# Mutating a nanobody against a Rap1a immunity protein domain

The target is a Rap1a immunity protein domain-containing protein from Alphaproteobacteria: MKKKLVIFILPIFLIVNNSLSQEFSAYDLLKSCNNYKTWIDGNFEDPVDPQILFNMGKCQGIMETTGKVMLTLCIERKRNANINKQLTANLEGVKTITLVKEYVSRASKVTNLQKYNAQELLSVILSKRWPCR

The starting nanobody, numbered sequentially rather than by an antibody scheme, is: QVQLQESGGGLVQAGGSLRLSCAASGSTDSVGKMGWYRQAPGKEREFVAGISFDGITKYADSVKGRFTISRDNDTVYLQMNSLKPEDTAVYYCAAKQFTVDGYPRIVLYWGQGTQVTVSS

In silico complex, binder last:
């Protein structure tokens, strides 16, 4: 005649597992952009594999968006010198395909690409190749 | 949208030369490849030559050594030497654009064509 209260402690471990945010690495971007470059350099036939087309889409979307932002920040840096120069690039008139080529060329020479965030390495590469004035 | 304008076709004697030009305009940012196809009367359109944005070329076996494709920005050229009567066709400029509008895909654009006639 005494009820003992049994407290079940939910494992905090499950909560930690639910915070799986995996950054898109510079290696992941290189893989996606290699599919794009392979299409550019290949035969006049097109890929039929939906995964290849999807990867090409990721590459193009990241290059276009990053390029527009970096050009905008380059222009804005004229009024605000506190803008980090590494986030800027003078990309006026530079085609998306040219951005893809530059990334594939530079990133393929970097060891341990999976350690780097894609956006950070891409910004460094584009900023060095097309410096903001 | 990509627009293609061909020029340079005409009549030439066998053994002669012609140079075709094609200018691309519009949304050319993601045009990865340009090239030439041809269609003779009663035949299907066939690949002639292609060039990538990087200048990597490919030729149909029937024109290797005689035709040279080149690119300057958004303009592609086809130098046709040692022309034969069997080269007589309408020559079409083609451009391949990769787009993500809607879903990821490659879109093929065509010019209106330019006639090449090689007389014996």
């Amino acid at each position: 005649m005494k009820k003992k209260l049994v407290i079940f402690i939910l494992p905090i471990f499950l909560i930690v597992n639910n915070s799986l945010s995996q950054e898109f690495s510079a290696y992941d971007l290189l893989k996606s952009c290699n599919n794009y470059k392979t299409w550019i350099d290949g035969n006049f036939e097109d890929p039929v594999d939906p995964q290849i087309l999807f990867n090409m889409g990721k590459c193009q979307g990241i290059m276009e968006t990053t390029g527009k932002v970096m050009l905008t920040l380059c222009i804005e840096r004229k009024r605000n010198a506190n803008i980090n120069k590494q986030l800027t690039a003078n990309l006026e008139g530079v085609k998306t395909i040219t951005l893809v080529k530059e990334y594939v060329s530079r990133a393929s020479k970097v060891t341990n690409l999976q350690k780097y965030n894609a956006q950070e390495l891409l910004s460094v590469i584009l900023s060095k190749r097309w410096p903001c004035r | 949208q990509v627009q293609l304008q061909e020029s340079g076709g005409g009549l030439v004697q066998a053994g002669g030369s012609l140079r075709l030009s094609c200018a691309a305009s519009g949304s050319t940012d993601s045009v990865g490849k340009m090239g030439w196809y041809r269609q003779a009367p009663g035949k299907e359109r066939e690949f002639v030559a292609g060039i990538s944005f990087d200048g990597i070329t490919k030729y149909a076996d029937s024109v290797k050594g005689r035709f040279t494709i080149s690119r300057d920005n958004d303009t592609v050229y086809l130098q046709m030497n040692s022309l034969k009567p069997e080269d007589t066709a309408v020559y079409y400029c083609a451009a391949k654009q990769f787009t993500v509008d809607g879903y990821p895909r490659i879109v093929l654009y065509w010019g209106q064509g330019t006639q090449v006639t090689v007389s014996s």

All structures and binding changes described here are computed predictions, not laboratory measurements.

## Round 1: D54->I

The CDR2 mutation D54->I is predicted to impair binding. The binder's aspartate forms a salt bridge with target K101, although it also lies near the like charge of target D41. Isoleucine packs against both but cannot pair with a charge, so it probably suits this polar spot poorly. The starting design remains the template, the best design so far.

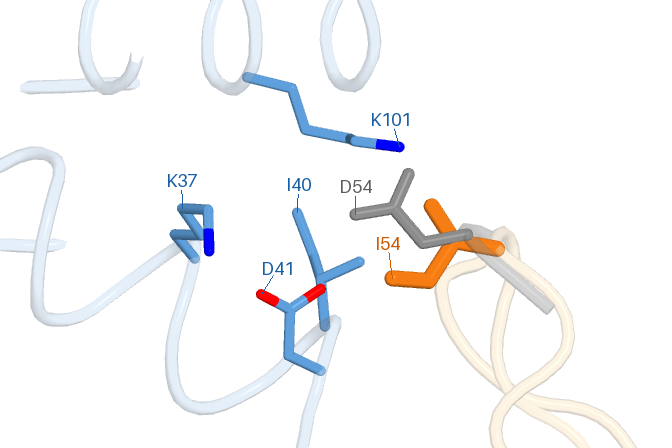
D54->I beside target I40, D41 and K101, with the old side chain gray, the new one orange and target residues blue. Each close-up shows one of several predicted models, with close polar atoms joined by dashes; the text counts only contacts that most of the models share.

## Round 2: D54->L

With D54->L, predicted affinity falls. Leucine gives up the salt bridge and packs against target I40, D41 and K101, while binder P104 trades target G57 for F54. A second bulky hydrophobe between charged neighbors points to the same mismatch, and the template stays.

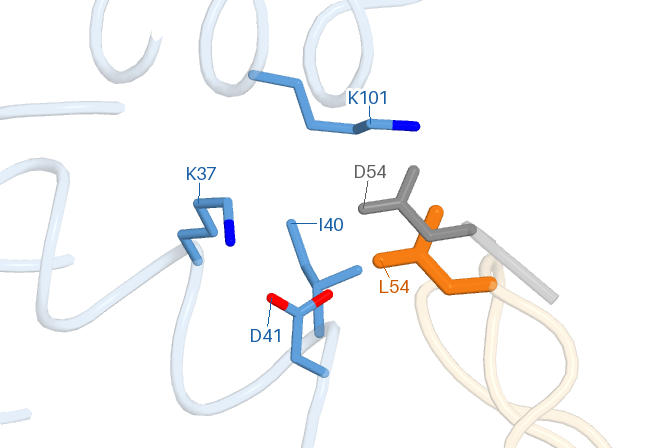
D54->L with target K37, I40, D41 and K101.

## Round 3: T28->E and F98->I

Together, T28->E in CDR1 and F98->I in CDR3 bring a large predicted loss. The glutamate loses threonine's hydrogen bond to target K95. The isoleucine retains target Y36, W39, M56 and Q60 and adds a backbone hydrogen bond to Q60, but no longer reaches G57. Either mutation could be responsible, and both are dropped.

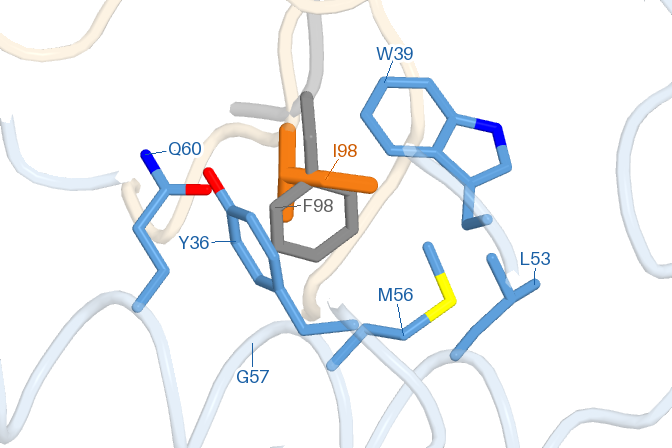
F98->I among target Y36, W39, M56, G57 and Q60.

## Round 4: P104->W

P104->W, in CDR3, comes out behind in the prediction. Tryptophan keeps proline's contacts with target L53 and G57 and adds F54, so the contacts do not explain the result. Proline may help hold the loop in shape, and it is retained.

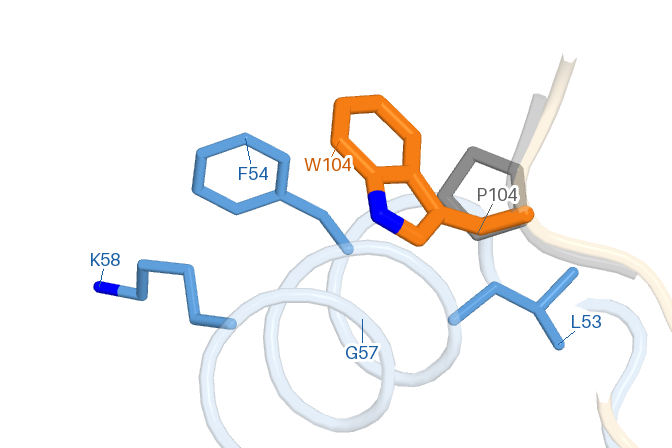
P104->W near target L53, F54 and G57.

## Round 5: D29->S

The CDR1 mutation D29->S is predicted to improve binding. Aspartate merely packs against target K95, whereas serine hydrogen-bonds to target T96 through both side-chain and backbone groups. Its small hydroxyl side chain probably lets the loop settle close enough for the backbones to pair. This design becomes the template.

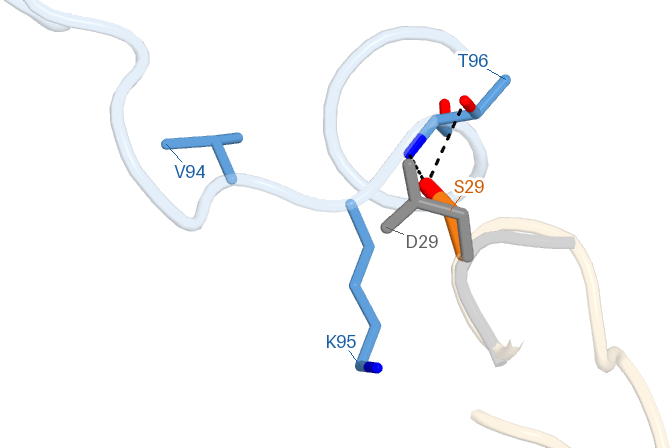
D29->S alongside target V94, K95 and T96.

## Round 6: K33->N and I51->V

Predicted affinity holds steady with K33->N in CDR1 and I51->V in CDR2. The lysine hydrogen-bonds to the target backbone at W39, N43 and E45, while asparagine only packs against target F44. Binder position 51 just grazes F44 either way. Binder Y37, F47 and K96 lose their packing on F44, and binder K58 gains it. The contacts do not explain why these losses are tolerated, and the template is unchanged.

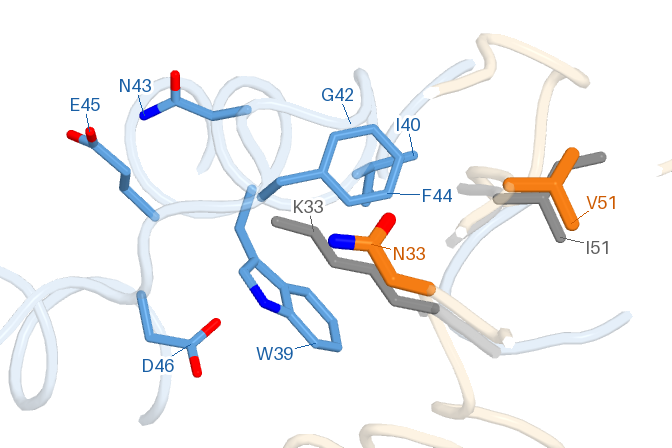
K33->N and I51->V with target W39, N43, F44 and E45.

## Round 7: T28->E

On its own, T28->E is expected to reduce affinity sharply. Glutamate might seem a natural partner for target K95, yet it scarcely reaches the lysine and loses threonine's hydrogen bond. Binder S29 also loses hydrogen bonds to target T96, and binder F53 leaves K95, suggesting that the longer, charged side chain unseats CDR1. This mutation could account for the predicted loss in round 3, leaving the effect of F98->I unknown. T28 is kept.

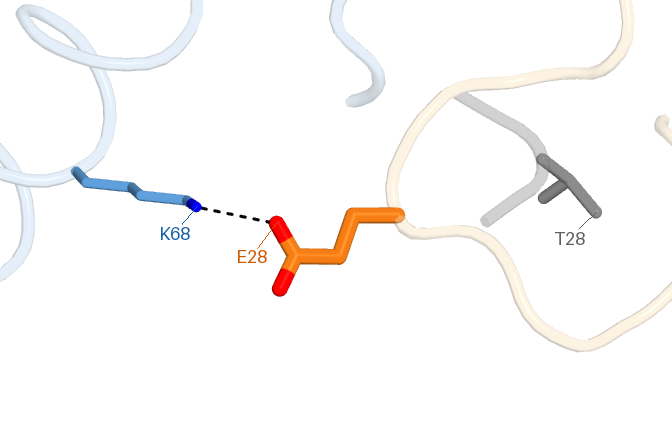
T28->E near target K68, with the old binder laid onto the new pose.

## Round 8: I106->A

I106->A, in CDR3, comes out far behind in the prediction. Isoleucine packs against target W39, D46, P47 and L53, but alanine reaches only W39. Binder K96 makes new contacts with target W39 and N43, while binder S29 loses hydrogen bonds to target T96. This largely hydrophobic patch appears to need a side chain big enough to fill it, so I106 stays.

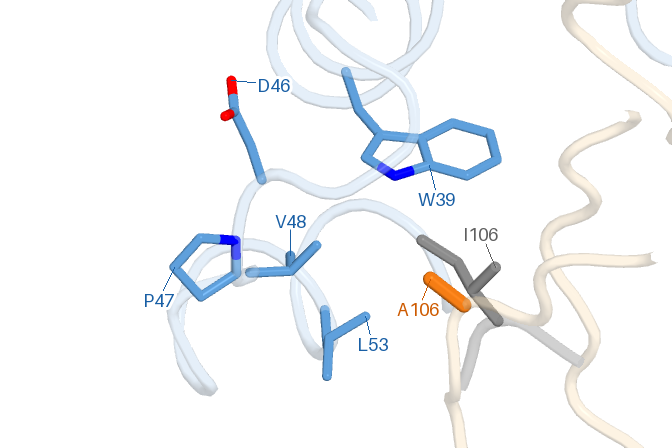
I106->A among target W39, D46, P47 and L53.

## Round 9: S30->T and D54->G

Combining S30->T in CDR1 with D54->G in CDR2 gives a predicted gain. Serine hardly contacts the target, whereas threonine, with its extra methyl group, packs against target Q60 and T96. Glycine surrenders the salt bridge to target K101 but removes the like charge beside D41, and the backbones of binder F53 and G54 now hydrogen-bond to that of target I40. Binder I56 also gains target G42, and binder K33 forms a salt bridge with target D46.

Unlike isoleucine or leucine, glycine may let CDR2 approach closely enough to replace the salt bridge with backbone pairing. Neither mutation can be credited alone, and both enter the template.

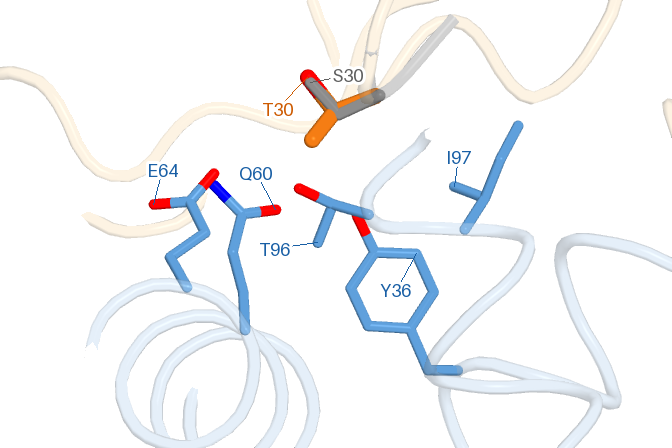
S30->T with target Y36, Q60, T96 and I97.

## Round 10: Q97->D

Predicted affinity falls steeply with Q97->D in CDR3. Both side chains only brush target W39, so local contacts offer little explanation. Farther away, binder T28 and S29 lose hydrogen bonds to target K95 and T96. The new charge may disturb the arrangement of the loops, and the mutation is discarded.

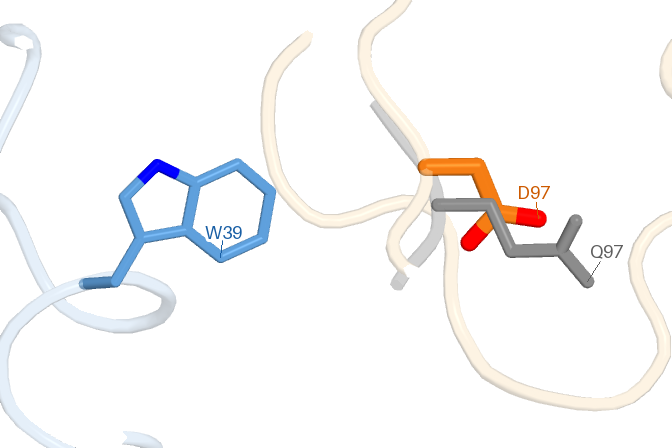
Q97->D near target W39.

## Round 11: K58->H

The CDR2 mutation K58->H leaves predicted binding about the same. Lysine's salt bridge with target E45 gives way to histidine packing against target N43 and hydrogen-bonding to its backbone. One polar interaction seems to substitute for another, and the template keeps K58.

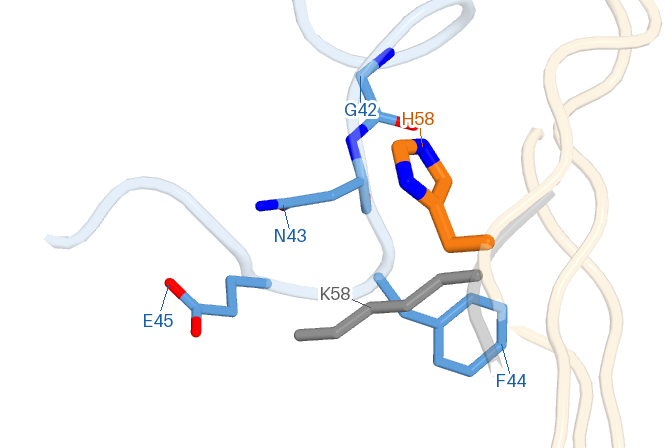
K58->H beside target N43, F44 and E45.

## Round 12: K33->W and F98->D

The pair K33->W and F98->D is predicted to impair binding severely. No reliable bound arrangement emerges, so the new contacts cannot be described. Tryptophan might crowd the target loop around N43 and F44, and aspartate would put a charge where phenylalanine covers target Y36, W39 and M56. Their effects cannot be separated, and neither is carried forward.

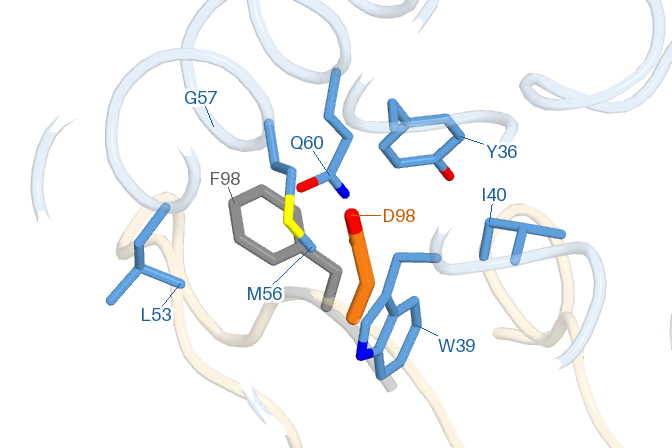
F98->D with target Y36, W39, M56, G57 and Q60.

## Round 13: S29->Y and G35->Y

A predicted loss follows from S29->Y and G35->Y, both in CDR1. Y29 packs against target Q60 and E64 in place of serine's hydrogen bonds to T96 and I97, while Y35 packs on target F44, which glycine only grazes. Binder T28 loses its bond to target K95, and binder T30 leaves Q60 and T96. Bulk at position 29 may displace the loop, though Y35 could contribute too. The template stands.

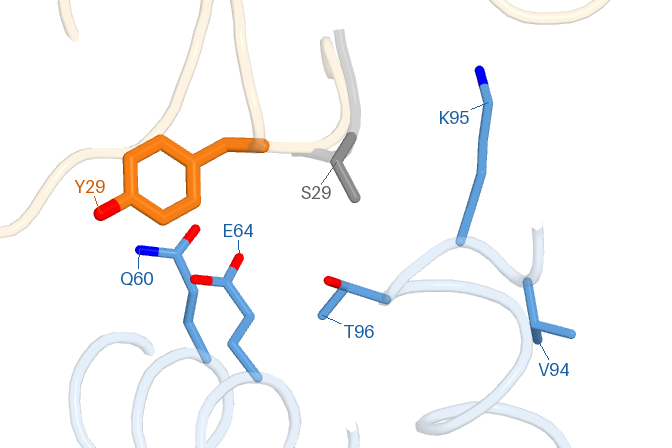
S29->Y near target Q60, E64, K95 and T96.

## Round 14: T30->G

T30->G is expected to reduce affinity greatly. Glycine loses threonine's packing against target Q60 and T96, and neighboring binder S29 loses backbone pairing with target T96 and I97. Threonine probably braces CDR1 both by packing and by limiting its flexibility, and it stays. This comparison does not show how much it adds over the original serine.

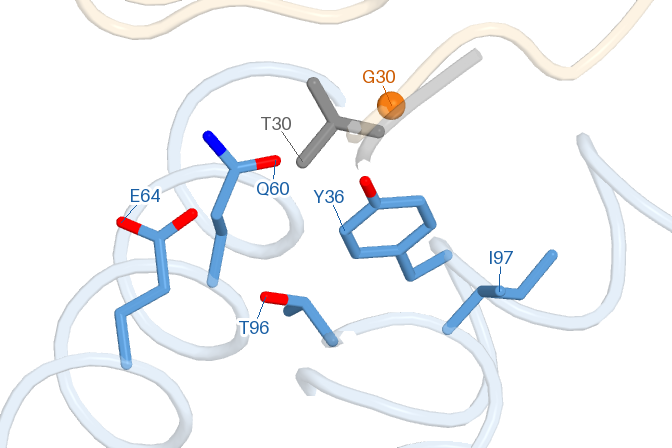
T30->G with target Y36, Q60, T96 and I97.

## Round 15: K96->L

The CDR3 mutation K96->L comes out level in the prediction. Leucine still packs on target F44 but lacks lysine's hydrogen bond to that residue's backbone and its salt bridge with target D46. Binder K33 and F53 also lose polar contacts, while binder F47, K58 and F98 gain packing on target E45, N43 and L53, respectively. These exchanges may balance, and the template retains K96.

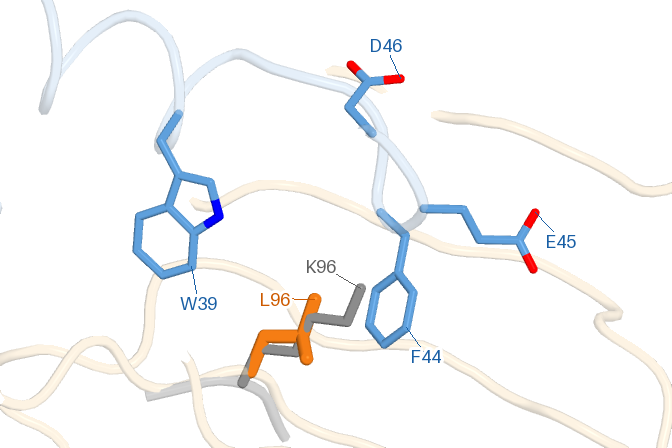
K96->L beside target W39, F44, E45 and D46.

## Round 16: I51->T

With I51->T in CDR2, predicted affinity is essentially unchanged. Neither side chain makes much contact with target F44, which probably explains the tolerance. The mutation is not adopted.

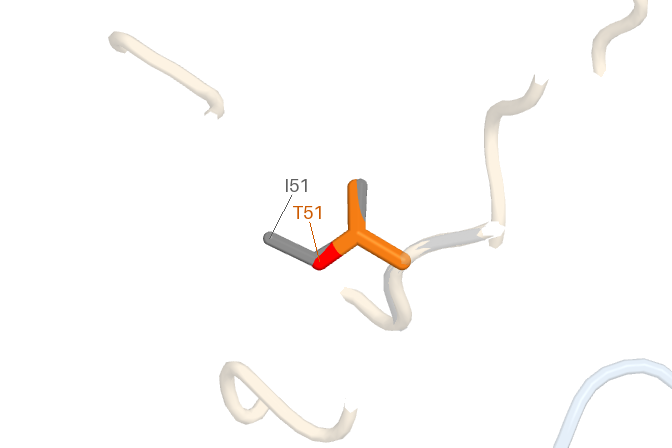
I51->T, with no target residue close enough to be drawn.

## The resulting design

The best design is the template from round 9, carrying D29->S, S30->T and D54->G. It is predicted to bind better than the start, with a confidently modelled interface.

Its sequence is: QVQLQESGGGLVQAGGSLRLSCAASGSTSTVGKMGWYRQAPGKEREFVAGISFGGITKYADSVKGRFTISRDNDTVYLQMNSLKPEDTAVYYCAAKQFTVDGYPRIVLYWGQGTQVTVSS

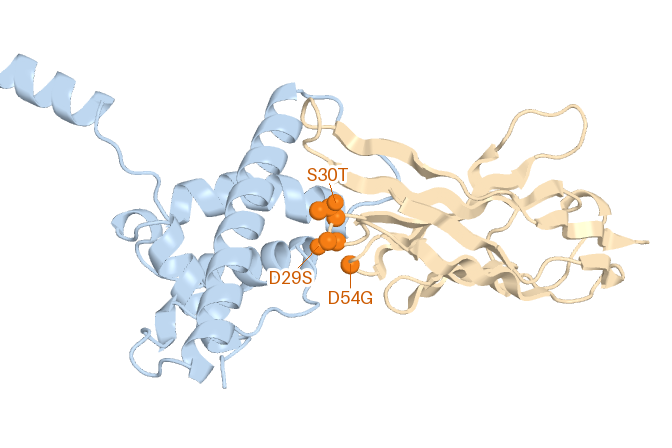
The whole final complex, with the target pale blue, the binder pale orange and side chains that differ from the start as orange spheres.

## What this target wants from a binder

The predictions favor small hydroxyl side chains in CDR1. Binder T28 and S29 hydrogen-bond along target K95 to I97, and T30 packs against target Q60 and T96. Glutamate at 28 and glycine at 30 are best avoided, as is, less certainly, a bulky residue at 29.

In CDR2, the predictions favor backbone pairing with target I40, seen with glycine at binder position 54, although glycine is tested only alongside T30. Isoleucine and leucine there are disfavored.

In CDR3, the favored design covers the target surface around W39 and L53 with hydrophobic F98, P104 and I106. The evidence is strongest for keeping bulk at 106, while F98 is never varied alone. Tryptophan at 104 and aspartate at 97 both lower predicted affinity.

The binder's lysines facing target N43 to D46 appear more replaceable, since N33 (with V51), H58 and L96 each leave predicted binding about level. Overall, the predictions favor a closely seated CDR1 and a well-filled hydrophobic patch over preserving any one of those lysines' salt bridges.